Designing a minibinder for an invasion associated locus B family protein

How can a helix cover a sheet of methionines and aromatic rings while also suiting the charged residues around its edge? This site on an invasion associated locus B family protein from Alphaproteobacteria poses that problem for a 79-residue minibinder. All structures and binding effects here are computed, not measured.

Target sequence: MPGLTHSAGQFLCLKDHSMRRHILAAAALLAASLPASAETWGVNDVPSQAPTGQWSCMLWYGEGPPMMNITLMSDRNFITVAAPQFAAVADGAEGRIAYASGRGGTIALRKAADRPEAVFVFFPDEMVDAILDQFRAQGTFSLTSDEASASFPVPGLGSGIEILKTCVDAFPAEAE

Starting binder: MSEDDEDRELEIAFMMYLLVEIAMAARRARREGPSPELLAEIREIVRHVREVKRKHPGPLPPEAAEDYAFLKAFLARNS

Each design makes one change to the parent sequence, the highest-ranking binder up to that point.

What does M24→Y do, on the binder's first helix?

Prediction: The design ranks higher and becomes the parent sequence. Methionine rests against target W60 and E63. Tyrosine instead lies along the target's G62 to G64 loop and hydrogen bonds to the G62 backbone, while binder Y17 gains a hydrogen bond to target E117. These polar contacts may explain the gain.

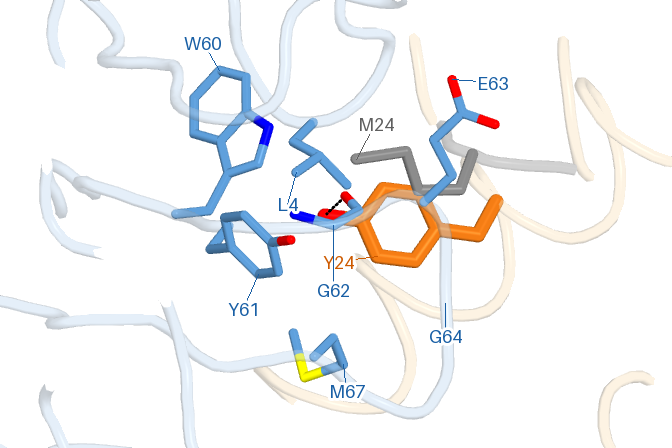
M24→Y is shown with the old side chain gray, the new one orange, and target residues including W60, G62, E63 and G64 blue. The close-ups each come from a single predicted structure, whose polar contacts are dashed; a bond that most other predictions lack is treated as absent in the text.

How does E21→N fare, one helical turn away?

Prediction: Predicted binding is stronger, and the change is kept. Glutamate forms a salt bridge with target R115 but also sits near the negative target E117. Neutral asparagine only grazes R115, which pairs with binder E41 instead. Relief of charge repulsion probably outweighs the lost bridge.

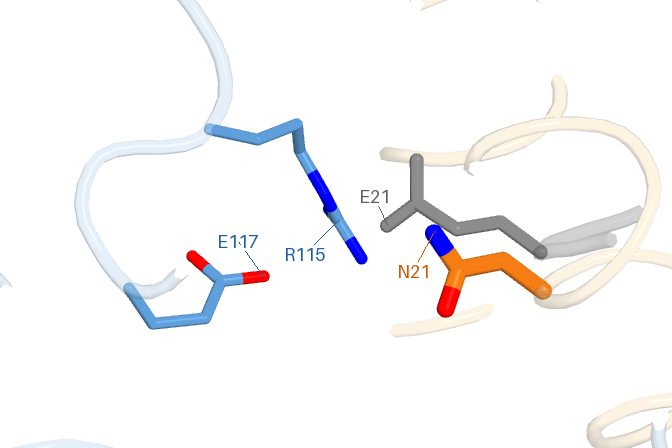
E21→N appears beside target R115 and E117.

With N21 in place, what follows from Y24→M?

Prediction: This design ranks lower, so tyrosine stays. Methionine regains target W60 but gives up contact with G64 and a backbone hydrogen bond, here to E63. In this parent sequence, holding the target loop seems worth more.

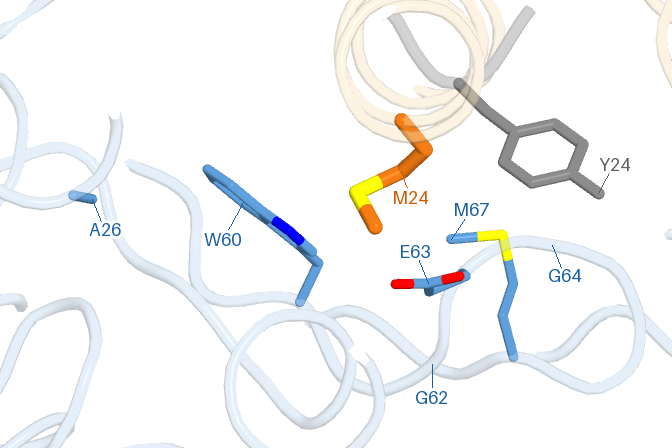
Y24→M is drawn with target W60, G62, E63, G64 and M67.

What happens when E9→K reverses a charge early in the first helix?

Prediction: Predicted binding is far weaker. Lysine keeps glutamate's contact with target F122 and also meets target R76, and the binder shifts position. Bringing two positive side chains together may be the cost, despite a new salt bridge between binder E6 and target R110.

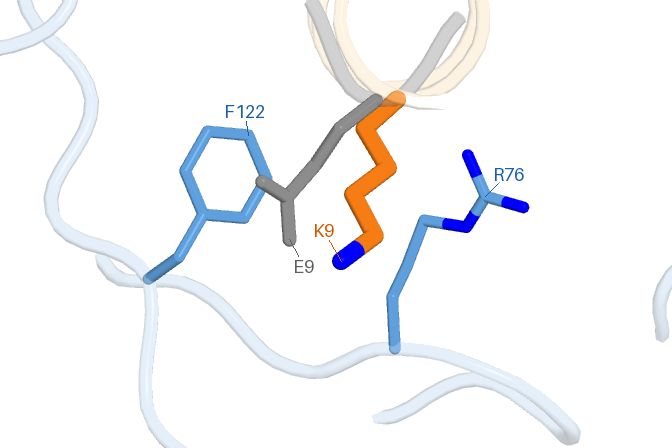
E9→K is shown near target R76 and F122.

How does V20→A affect the middle of the interface?

Prediction: The design ranks below its parent. Valine sits against target M58 and M67, whereas alanine only brushes M58 and N69. Removing two methyl groups likely leaves this hydrophobic patch poorly covered.

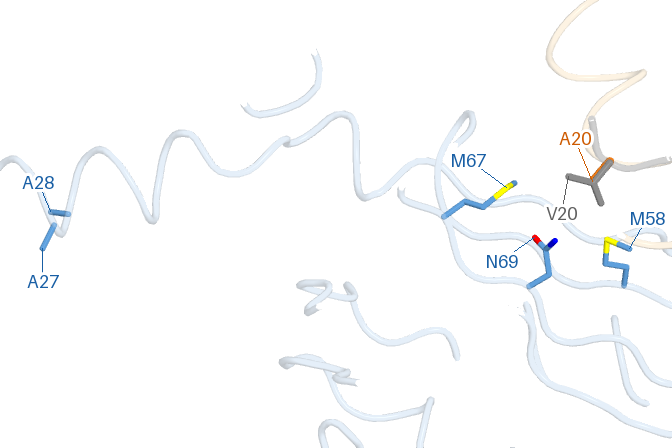
V20→A appears with target M58, M67 and N69.

What does Y24→R do beside the target's acidic E63?

Prediction: It weakens predicted binding. Like tyrosine, arginine hydrogen bonds to the target loop's backbone, and it also reaches target W60 and M67, but it forms no salt bridge with E63. An unpaired charge against nonpolar groups may be unfavorable, though the contacts do not settle this.

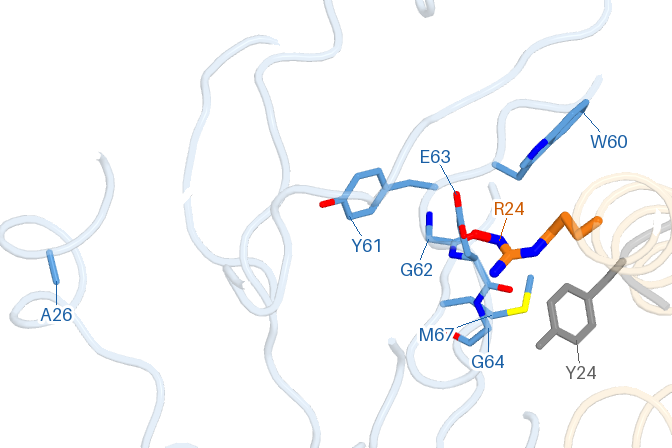
Y24→R is drawn among target W60, G62, E63 and M67.

What about H48→N, on the binder's second helix?

Prediction: A lower rank results. Histidine leans on target D114, while the smaller asparagine scarcely reaches D114 or R115, and the binder moves. The ring may help steady the binder against this charged loop.

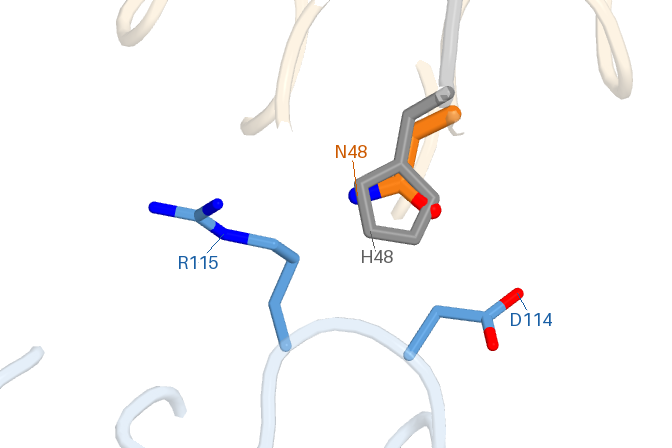
H48→N is shown with target D114 and R115.

How does M15→W fare on the first helix?

Prediction: The design ranks far lower. Methionine fits against target P51 and T52, but tryptophan keeps only T52, and the binder settles differently. A broad, rigid ring probably cannot follow this loop as a flexible chain does.

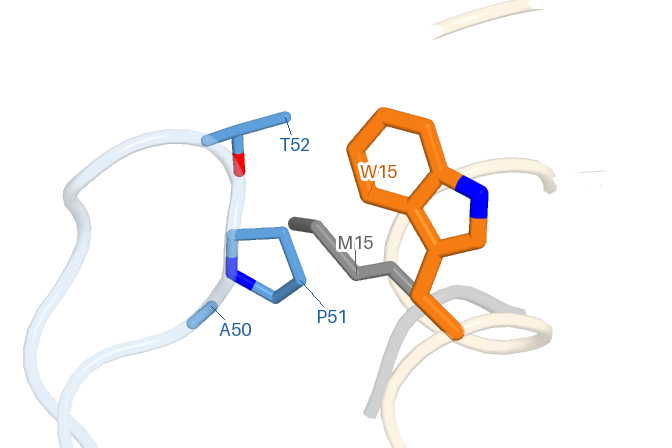
M15→W appears beside target A50, P51 and T52.

What happens when I12→D places an acid near target R76?

Prediction: Predicted binding is weaker. Isoleucine contacts target M73 and R76. Aspartate makes a salt bridge with R76 and a hydrogen bond to target Q54, but loses M73 and approaches the negative target D75. Lost hydrophobic contact and added repulsion plausibly outweigh the new bonds.

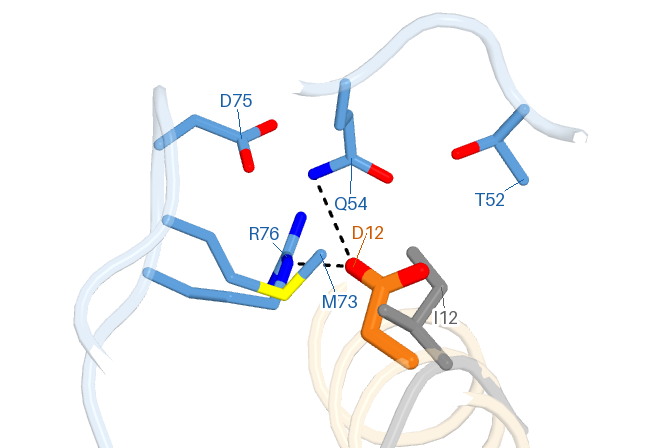
I12→D is drawn with target Q54, M73, D75 and R76.

What is the effect of F14→A, which removes a ring from the first helix?

Prediction: The design ranks higher and is carried forward. Phenylalanine presses against target A112, D114 and R115, which alanine hardly touches. Binder H48 now contacts and hydrogen bonds to R115, while binder E41 loses its bridge to that arginine. The ring may crowd a charged loop better served by polar partners.

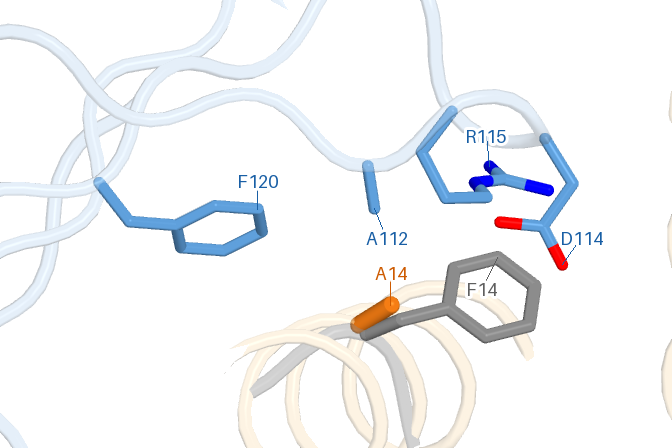
F14→A is shown with target A112, D114, R115 and F120.

With A14 in the parent sequence, what does Y24→M do?

Prediction: Predicted binding is stronger, and methionine is kept. It gives up tyrosine's hydrogen bond to target G62 and contact with G64, but adds W60 while still touching G62, E63 and M67. Binder V20 also gains target W60, and binder M16 gains target M58 and T71. The same change ranks lower with F14 present, so removing that ring may let the helix settle onto the sheet in a way that favors methionine.

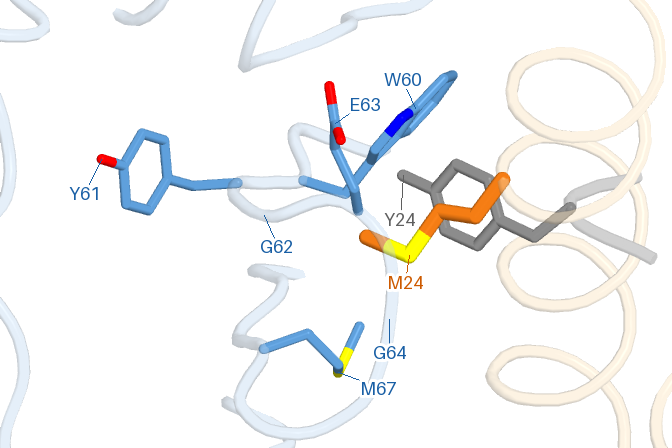
Y24→M appears with target W60, G62, E63, G64 and M67.

How does M16→N fare against the target's sheet?

Prediction: The rank is about the same, and the parent sequence stands. Asparagine retains methionine's contacts with target M58, T71 and F78, loses M73, and hydrogen bonds to target S56. The new bond may offset the smaller nonpolar surface.

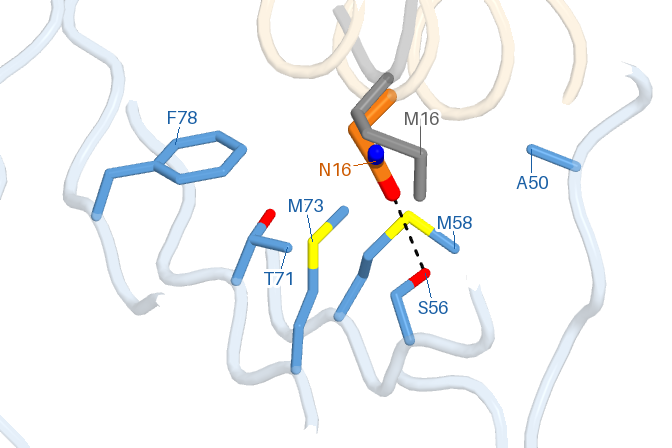
M16→N is drawn among target S56, M58, T71, M73 and F78.

What does A76→R do on the binder's third helix?

Prediction: Predicted binding is essentially unchanged, and alanine stays. Neither side chain makes lasting contact with the target, which likely explains the indifference.

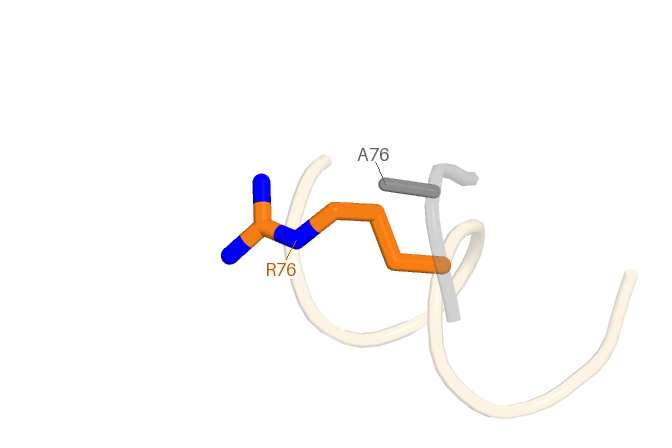
A76→R is shown with no target residue close enough to draw.

What follows from A13→L, facing the target's phenylalanines?

Prediction: This design ranks far below its parent. Alanine sits against target F78 and F120. Leucine adds F122, but binder L10 loses its contacts with target R110, K111 and F122. The branched side chain appears to gain its contact at a neighbor's expense.

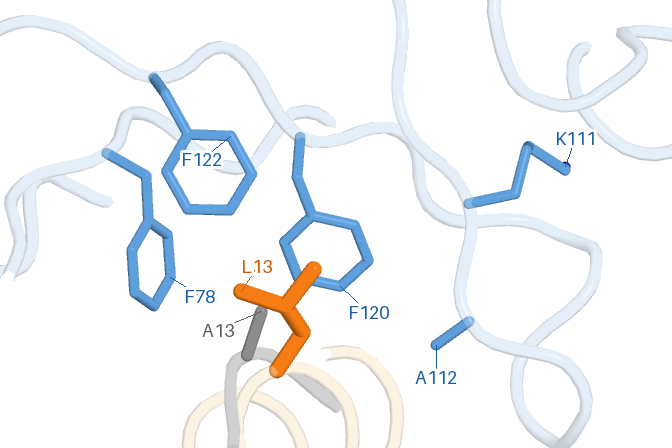
A13→L appears with target F78, K111, F120 and F122.

And what does A13→Y do at the same position?

Prediction: It ranks about level with the parent sequence and is not adopted. Tyrosine keeps target F78 and F120 and adds R76. Binder E9 and L10 lose target F122, but E9 gains a salt bridge with target R76. Size alone therefore cannot explain leucine's result, and shape or compensating contacts may matter.

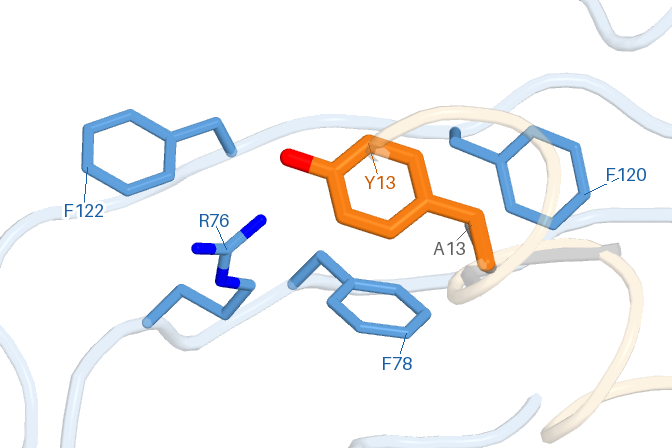
A13→Y is drawn with target R76, F78, F120 and F122.

The best design overall is F14→A + E21→N, with position 24 back at its original methionine. It ranks far higher than the starting binder, and its interface is predicted with confidence.

Final binder: MSEDDEDRELEIAAMMYLLVNIAMAARRARREGPSPELLAEIREIVRHVREVKRKHPGPLPPEAAEDYAFLKAFLARNS

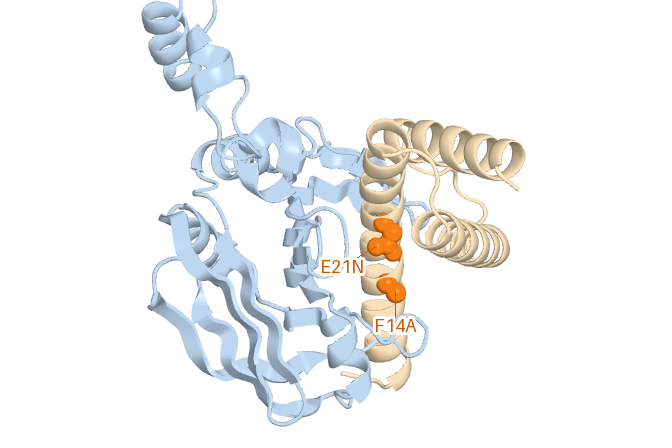
The final complex shows the target in pale blue and the binder in pale orange, with the side chains changed by F14→A + E21→N as orange spheres.

For this target, the predictions favor a first helix that lays nonpolar side chains across the sheet and its neighboring loops: I12 on target M73, flexible M15 on target P51 and T52, and V20 on target M58, W60 and M67. Binder L10 and Y17 also make broad contacts, though neither is varied. Position 16 accepts methionine or asparagine, and position 13 accepts alanine or tyrosine. Position 24 depends on context, with tyrosine favored when the binder has F14 and methionine when it has A14.

Near the target's charged D114, R115 and E117, the predictions favor a small residue at binder position 14, a neutral amide at 21 and histidine at 48. They disfavor lysine at 9, leucine at 13 and tryptophan at 15 most sharply, and also count against aspartate at 12, alanine at 20, arginine at 24 and asparagine at 48.